The target is a glycosyl transferase from the bacterial order Eubacteriales, and the chain used here may be only one domain of it. Enzymes of this family transfer sugar units onto other molecules.

Target sequence: MQIKLFHKSQKELANAINTVIDQYYNDEIDEVVLKRLIFSLVKNNESKVFKDKNFTTIIKQRCGKRRLELLEKIIINEDRRCDQ

The site combines helix and loop. The helices offer a greasy strip, Phe39, Val42, Ile75 and Ile76, edged by charged Lys43, Glu46, Glu72 and Lys73. The loops add Phe50, Asp52, Lys53, Asn54 and Phe55 on one side and Glu78, Asp79, Arg80 and Arg81 on the other. A binder therefore meets oily patches ringed by charge, much of it negative.

The binder is a nanobody, a single antibody domain that makes most of its contacts through three loops, CDR1 to CDR3. Residues are numbered sequentially along each chain, not by an antibody scheme.

Starting nanobody: EVQLQASGGGLVQAGGSLRLSCAASGRTSSLRVAAWFRQAPGKEREFVTAILLSGSATSYTDSVKGRFTISRDNAKNTVYLEMNSLKPEDTAVYYCATSTSAIALYRQANGNSAYWGQGTQVTVSS

This is the structural model for those sequences.
């Protein structure tokens, strides 16, 4: 089942991001699936993820430092081709 | 409405170092990502490195890992590329790019939100 890609609120978006990351930490999805789902969530909700250069306050508070570090790594690495 | 000025290129012997700068001016407050690309003669432009301007996350192409370091100084609206242990295959024109979308440089920065500098030549002699 695919995840909901468009979210009405930053709270709903944070919950979706956390669910995907937690599934990865629990070995329920692999790194390829993690990257695709996170990229899609950020792409379709970018104004709820960022305010100016920074994550929004709600995203920072609800995701927490560990998940945010992984989120940032995924976002910056999406410029890479899958077969690299 | 954003202008990028790349500088710091030059001729250096293999094993040497260079530091490139990319200064942004104009409407810079919403820029979220910066990157360096390079293009060698007869080759397509290729990704080198990127940084989220929030300050903590970076990405590097495999051939430069451990040798190149991207950094940023948001107060100066400037991004740097410190290049060490240079090799002849690093010879290229280096371009800086930036975007208001954190994911825009994923697609070779072909969208309306991507801004490019004019490039600076790096030549590494053997």
């Amino acid at each position: 089942m695919q995840i909901k890609l468009f979210h009405k609120s930053q709270k709903e978006l944070a919950n979706a991001i956390n669910t995907v990351i937690d599934q990865y930490y629990n070995d329920e999805i692999d790194e390829v699936v993690l990257k695709r789902l996170i990229f899609s969530l950020v792409k379709n909700n970018e104004s709820k993820v960022f305010k100016d250069k920074n994550f929004t306050t709600i995203i920072k508070q609800r995701c927490g430092k560990r998940r945010l570090e992984l989120l940032e790594k995924i976002i910056i690495n999406e410029d890479r081709r899958c077969d690299q | 409405e954003v202008q990028l000025q790349a500088s710091g290129g030059g001729l250096v012997q293999a094993g040497g170092s260079l530091r490139l700068s990319c200064a942004a001016s104009g409407r810079t407050s919403s820029l979220r990502v910066a990157a360096w690309f390079r293009q060698a003669p007869g080759k397509e432009r290729e990704f080198v490195t990127a940084i989220l301007l929030s300050g903590s996350a970076t990405s590097y192409t495999d051939s430069v890992k451990g040798r190149f370091t991207i950094s940023r100084d948001n107060a100066k609206n400037t991004v740097y590329l410190e290049m060490n242990s240079l090799k002849p295959e690093d010879t290229a024109v280096y371009y800086c790019a930036t975007s208001t979308s954190a994911i825009a440089l994923y697609r070779q920065a072909n969208g309306n939100s991507a801004y490019w500098g004019q490039g600076t030549q790096v030549t590494v002699s053997s």

In this first baseline, CDR1 places Arg32 beside the target's Glu46 and Phe50. CDR2 lays Ala50, Leu52 and Ala57 on the helix around Ile76, while Ser54 and Ser56 hydrogen-bond to Glu72. CDR3 brings Ala102 to Phe50, Ile103 to Phe39 and Lys43, and Tyr106 to Phe39, Glu78 and Asp79. All of the structures and rankings described here are computed predictions of interface quality, and no experiment stands behind them.

The first mutant changes CDR3 residue Ile103 to glutamine, Ile103Gln. It is expected to be a much weaker binder, so the baseline stays. Ile103 rests on the target's Phe39 and the chain of Lys43; with glutamine, the model no longer places the loop with any confidence. A likely reason is that glutamine's polar end is poorly suited to a greasy contact.

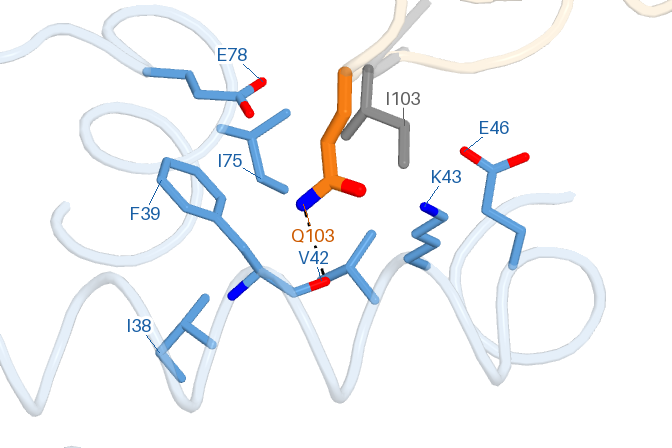
Close-up of Ile103Gln, with the old side chain in gray, the new one in orange and target residues, including Phe39, Val42 and Lys43, in blue. Throughout, dashed lines are the polar contacts of just the one model drawn; the text counts only contacts that most of the models share.

The next mutant carries three edits: Ala57Val in CDR2, with Leu105Lys and Arg107Trp in CDR3. Together they are expected to reduce affinity, and the baseline is kept. Ala57 sits against the target's Glu72 and Ile76, Leu105 has no steady contact, and Arg107 only grazes Phe39 and Asp79. None of the three new side chains settles into a reliable position. Valine's extra bulk at the close-packed position 57 may contribute, but the edits came together and the blame cannot be divided.

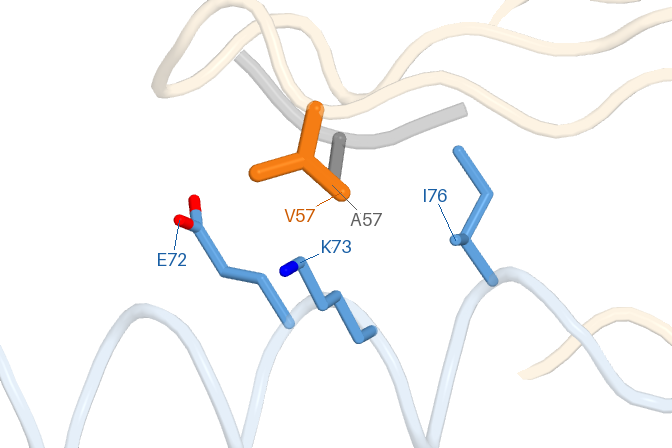
Close-up of Ala57Val beside the target's Glu72, Lys73 and Ile76.

In CDR2, Leu53 lies against the target's Lys53, and the edit here is Leu53Tyr. The calculation favors it, and the mutant becomes the baseline. Tyr53 still rests on Lys53, while the backbone of the neighboring Gly55 gains a hydrogen bond to the target's Glu72. An aromatic ring probably makes a better partner than leucine for a positively charged lysine.

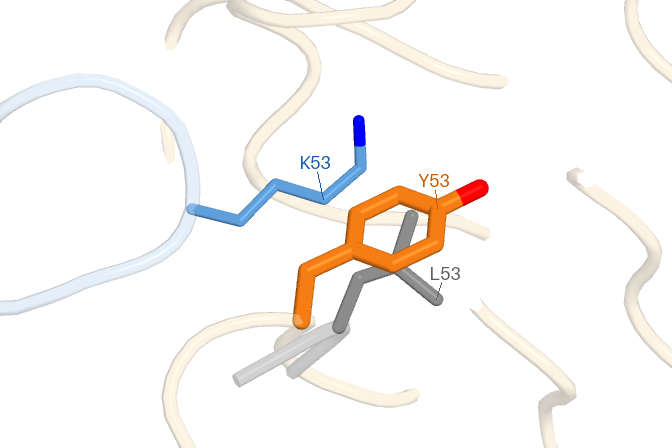
Close-up of Leu53Tyr at the target's Lys53.

Position 103 is edited again, this time as Ile103Leu. The calculation sees essentially no difference, so the baseline is unchanged. Leu103 keeps Phe39 and Lys43 and also touches the target's Val42 and Ile75, but Tyr106 gives up its contact with Phe39. The two side chains are equally greasy and similar in size, which fits a near tie.

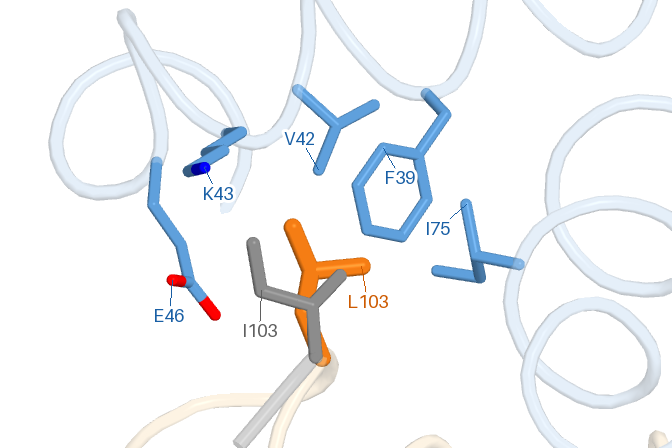
Close-up of Ile103Leu among the target's Phe39, Val42, Lys43, Glu46 and Ile75.

One residue earlier, the edit is Ala102Gly. This mutant is expected to be a far weaker binder, and the baseline holds. Ala102 touches the target's Phe50 with its small side chain, and its backbone hydrogen-bonds to Glu46. With glycine, the model loses confidence in the whole arrangement. Glycine has no side chain to offer Phe50, which may be part of the cost.

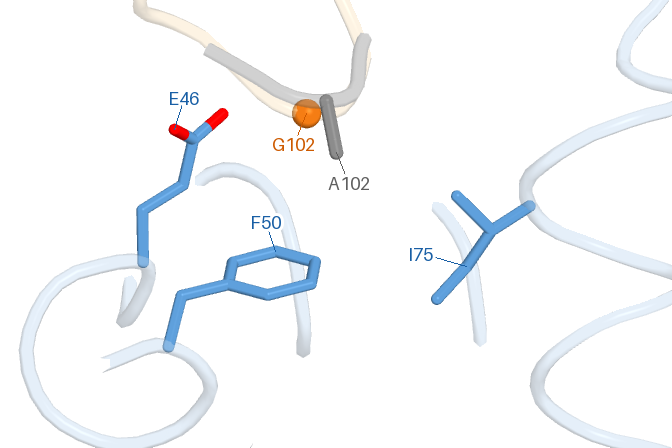
Close-up of Ala102Gly near the target's Glu46, Phe50 and Ile75.

In CDR1, the edit is Leu31Ile. Predicted affinity stays about level, and the baseline is not replaced. Leu31 sits at the rim, just reaching the target's Asp52 and Lys53. In the mutant, the backbone of Ile31 hydrogen-bonds to Lys53, while Tyr106 loses Phe39. Exchanging one aliphatic side chain for another at the rim would be expected to change little.

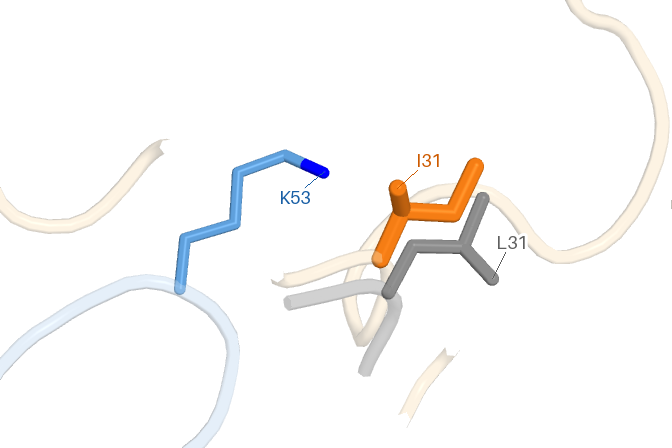
Close-up of Leu31Ile by the target's Lys53.

Position 102 is tried once more, with Ala102Ser. The edit is disfavored by the calculation, and the baseline remains. On paper the contacts look healthy: Ser102 keeps the backbone hydrogen bond to Glu46 and the packing on Phe50, and its side chain adds a hydrogen bond to Glu46. The binder's own Asn77 also gains one to the target's Lys53, though Tyr106 loses Phe39. Perhaps the polar hydroxyl is unwelcome so close to Phe50, but the contacts alone do not settle it.

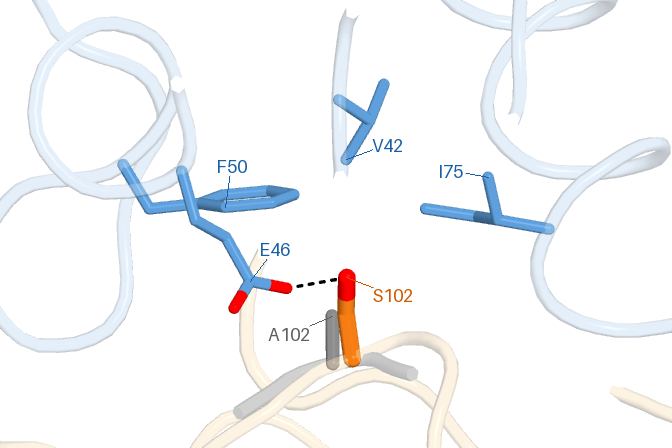
Close-up of Ala102Ser with the target's Val42, Glu46, Phe50 and Ile75.

Near the end of CDR2, the edit is Ser59Ile. It is expected to reduce affinity severely, leaving the baseline as it was. Ser59 lies against the target's Ile76 and Asn77 and hydrogen-bonds to that asparagine. Ile59 touches both and reaches Arg80 as well, but it cannot make the hydrogen bond. That loss may matter, yet it hardly seems enough to explain so large a drop.

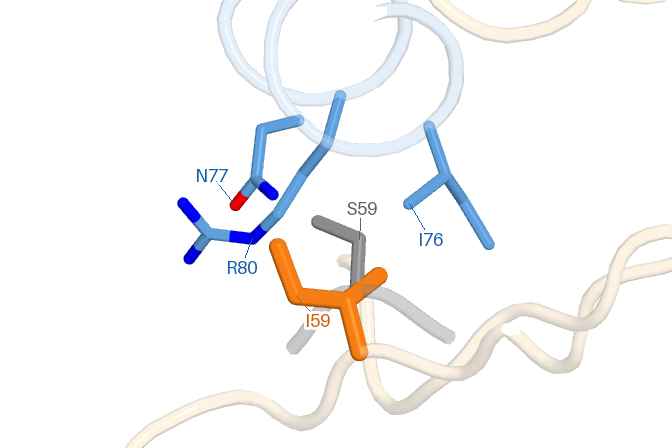
Close-up of Ser59Ile near the target's Ile76, Asn77 and Arg80.

The next edit is Ser54Ala, also in CDR2. The mutant is expected to be a stronger binder and becomes the baseline. Ser54 touches the target's Phe50 and hydrogen-bonds to Glu72. Ala54 gives up that bond but packs on Phe50, Asn54 and Phe55. Nearby, the backbone hydrogen bond to Glu72 passes from Gly55 to Ser56. A small nonpolar side chain probably suits a spot between two phenylalanines better than a hydroxyl does.

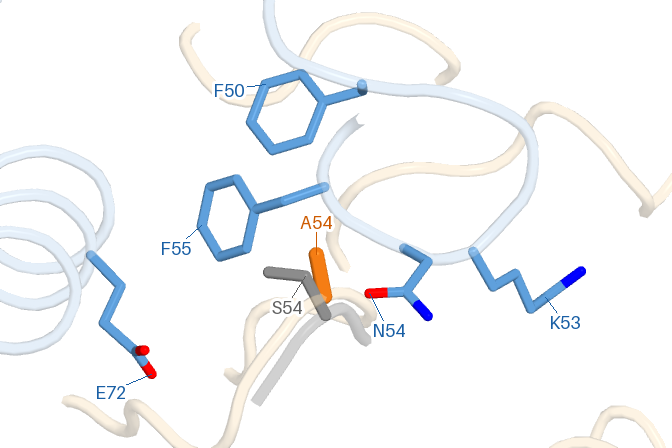
Close-up of Ser54Ala with the target's Phe50, Lys53, Asn54, Phe55 and Glu72.

Toward the far end of CDR3, the edit is Tyr106Lys. The calculation ranks the mutant level with the baseline, which stays. Tyr106 lies across the target's Phe39, Glu78 and Arg80; Lys106 gives up those contacts and forms a salt bridge with Asp79. The gain in charge pairing may roughly offset the lost aromatic surface.

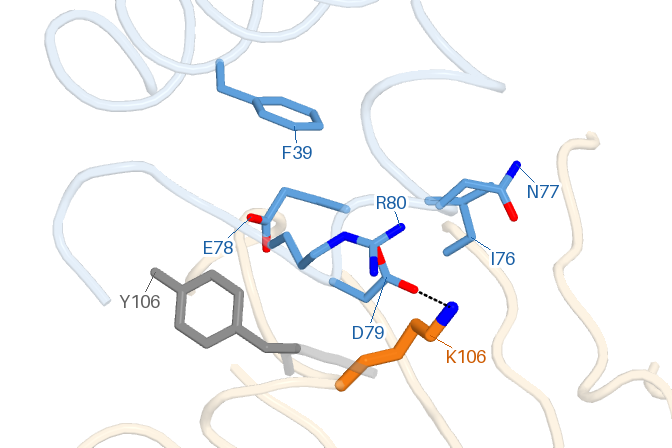
Close-up of Tyr106Lys among target residues including Phe39, Glu78, Asp79 and Arg80.

Ile103Leu now returns, on a baseline that carries Tyr53 and Ala54. Once again no real change in affinity is expected, and the baseline is kept. Leu103 spreads from Phe39 and Lys43 to Val42 and Ile75, as it did before. The wider contact is evidently not enough, by itself, to shift the prediction.

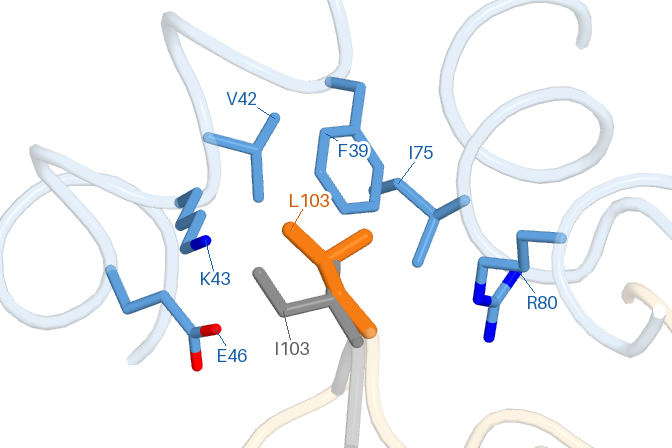
Close-up of Ile103Leu on the newer baseline, with target residues including Phe39, Val42, Lys43 and Ile75.

A triple mutant follows: Arg32Asp in CDR1, Thr58Val in CDR2 and Ile103Tyr in CDR3. It is expected to be a much weaker binder, and the baseline stands. Arg32 packs on the target's Phe50 and its side chain hydrogen-bonds to the backbone of Asp52; Thr58 only brushes Ile76. The model finds no dependable placement for any of the replacements. Putting a negative charge near the target's Glu46 and Asp52 should be unfavorable, though the other two edits may share the blame.

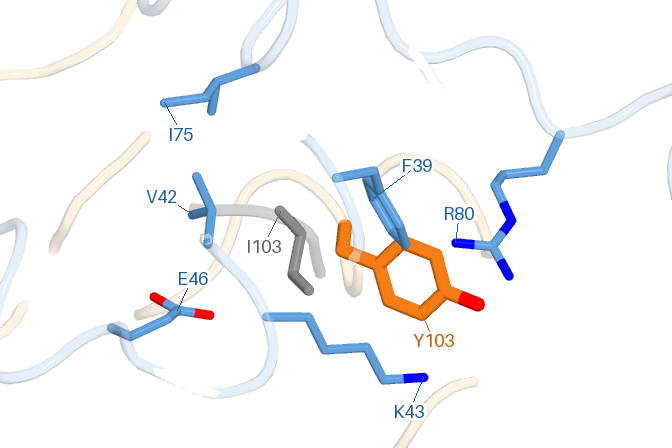
Close-up of Ile103Tyr, laid onto the earlier design's pose, near target residues including Phe39, Val42, Lys43 and Ile75.

Another triple mutant combines Tyr53Trp in CDR2 with Ile103Leu and Gln108Gly in CDR3. The calculation favors it, and it becomes the baseline. Trp53 stays on the target's Lys53, Leu103 again adds Val42 and Ile75, and position 108 has no steady contact before or after. The binder's Asn77 gains a hydrogen bond to Lys53. Since Ile103Leu alone was neutral twice, the gain probably needs tryptophan, Gly108 or the combination, but no mutant separates them.

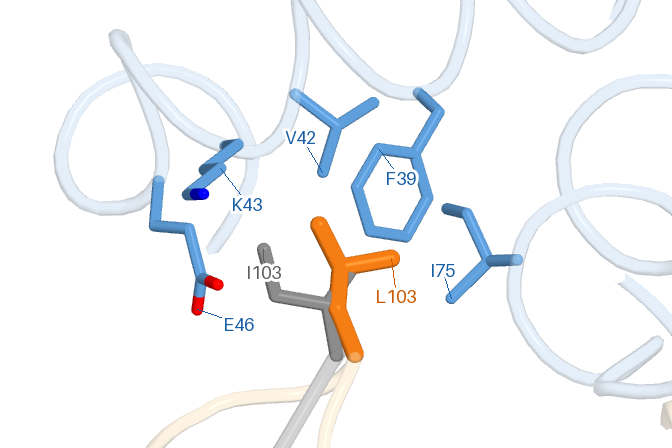
Close-up of Ile103Leu from the triple mutant, with the target's Phe39, Val42, Lys43, Glu46 and Ile75.

Three edits come together again: Leu31Ile in CDR1, Gly55Ser in CDR2 and Gly108Leu in CDR3. The mutant is strongly disfavored by the calculation, so the baseline remains. Ser55 gains a hydrogen bond to the target's Glu72, and Leu52 newly reaches Phe50 and Phe55. Against this, backbone hydrogen bonds disappear from Thr28 to Lys53 and from Ser56 and Ala57 to Glu72. Losing them may outweigh the gains, though which edit is responsible is unclear.

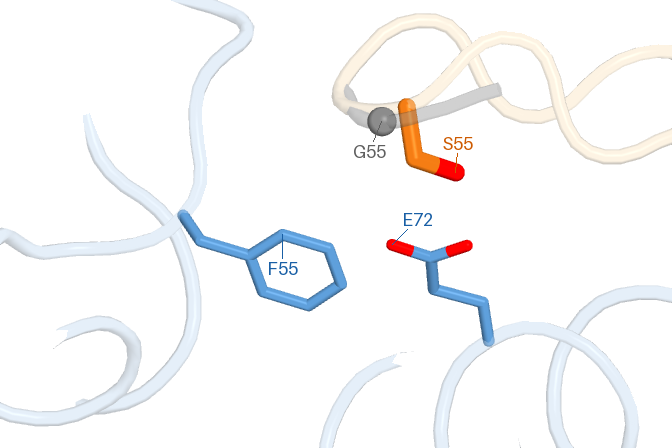
Close-up of Gly55Ser beside the target's Phe55 and Glu72.

Tyr106 is edited once more, to threonine: Tyr106Thr. Predicted affinity barely moves, and the baseline is retained. Thr106 touches the target's Ile76 and Glu78, and its side chain hydrogen-bonds to the backbone of Glu78. Arg32 meanwhile trades its bond at Asp52 for a salt bridge with Glu46, and Leu103 loses Ile75. These gains and losses appear to balance.

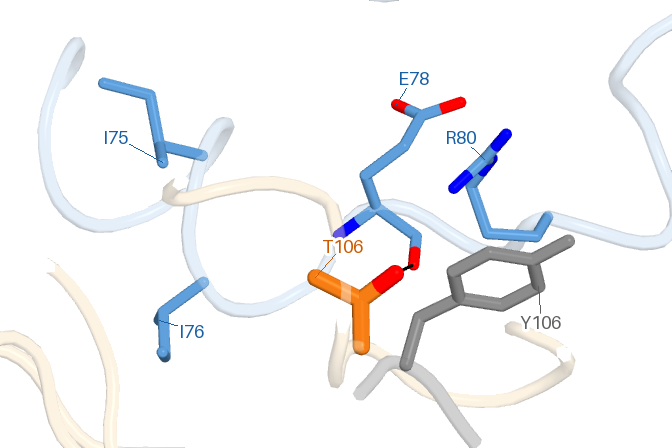
Close-up of Tyr106Thr near the target's Ile75, Ile76, Glu78 and Arg80.

The following mutant joins Arg32Gln in CDR1 with Gly55Lys and Ser59Gly in CDR2. It is expected to bind far more weakly, and the baseline is unchanged. Arg32 holds Phe50 and the backbone of Asp52, Gly55 skims Phe55 and Glu72, and Ser59 rests on Ile76. After the edits, none of these positions is modelled with confidence. Glutamine lacks arginine's positive charge, a plausible loss near acidic residues, but the three effects cannot be separated.

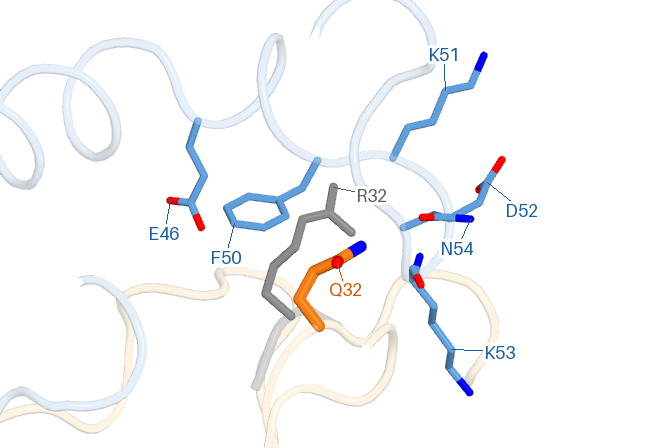
Close-up of Arg32Gln with target residues including Glu46, Phe50, Asp52 and Lys53.

At position 54, the edit is Ala54His. This mutant is expected to be a much weaker binder, and the baseline is kept. Ala54 nestles against the target's Phe50, Asn54 and Phe55, whereas histidine gives no trustworthy pose there. It is much larger than alanine, and the spot may simply lack room.

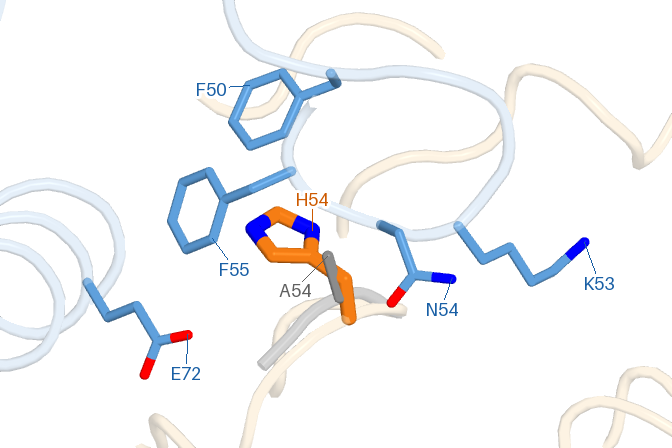
Close-up of Ala54His with the target's Phe50, Lys53, Asn54, Phe55 and Glu72.

The best design overall is therefore the triple mutant with Trp53, Leu103 and Gly108, which also carries Ala54 from an earlier step. It is expected to be a far stronger binder than the starting nanobody, and its interface is modelled with moderate confidence.

Final nanobody: EVQLQASGGGLVQAGGSLRLSCAASGRTSSLRVAAWFRQAPGKEREFVTAILWAGSATSYTDSVKGRFTISRDNAKNTVYLEMNSLKPEDTAVYYCATSTSALALYRGANGNSAYWGQGTQVTVSS

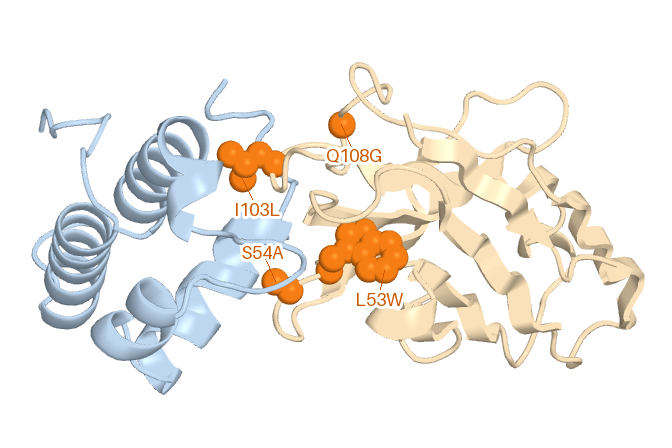
The whole final complex, with the target in pale blue, the binder in pale orange and the side chains that differ from the start as orange spheres.

Taken together, the predictions favor a binder that matches small and greasy side chains to the target's oily patches and keeps its polar contacts at the edges. In CDR3, position 103 wants a medium-sized aliphatic residue over Phe39 and Lys43: isoleucine and leucine rank alike, glutamine fares badly, and tyrosine failed only in company with other edits. Position 102 wants alanine beside Phe50 and Glu46, since both glycine and serine lose ground.

In CDR2, position 54 favors a small nonpolar side chain near Phe50 and Phe55: alanine ranks above serine, and histidine is best avoided. Position 53 favors an aromatic over Lys53. Tyrosine improves on leucine by itself, while tryptophan's benefit is tied to the edits that came with it. Serine looks best kept at 59, where isoleucine is strongly disfavored. Glycine at 55 and alanine at 57 are also sensible to keep, though their replacements were tested only in groups.

In CDR1, Arg32 is worth preserving for its positive charge near Glu46 and Asp52, with the same caution, because both of its replacements came with other edits. Positions 31 and 106 look more forgiving: isoleucine at 31, and lysine or threonine at 106, leave the prediction about level when made alone. Above all, a new contact is no guarantee of a gain, as Ser102 and Ile59 both show.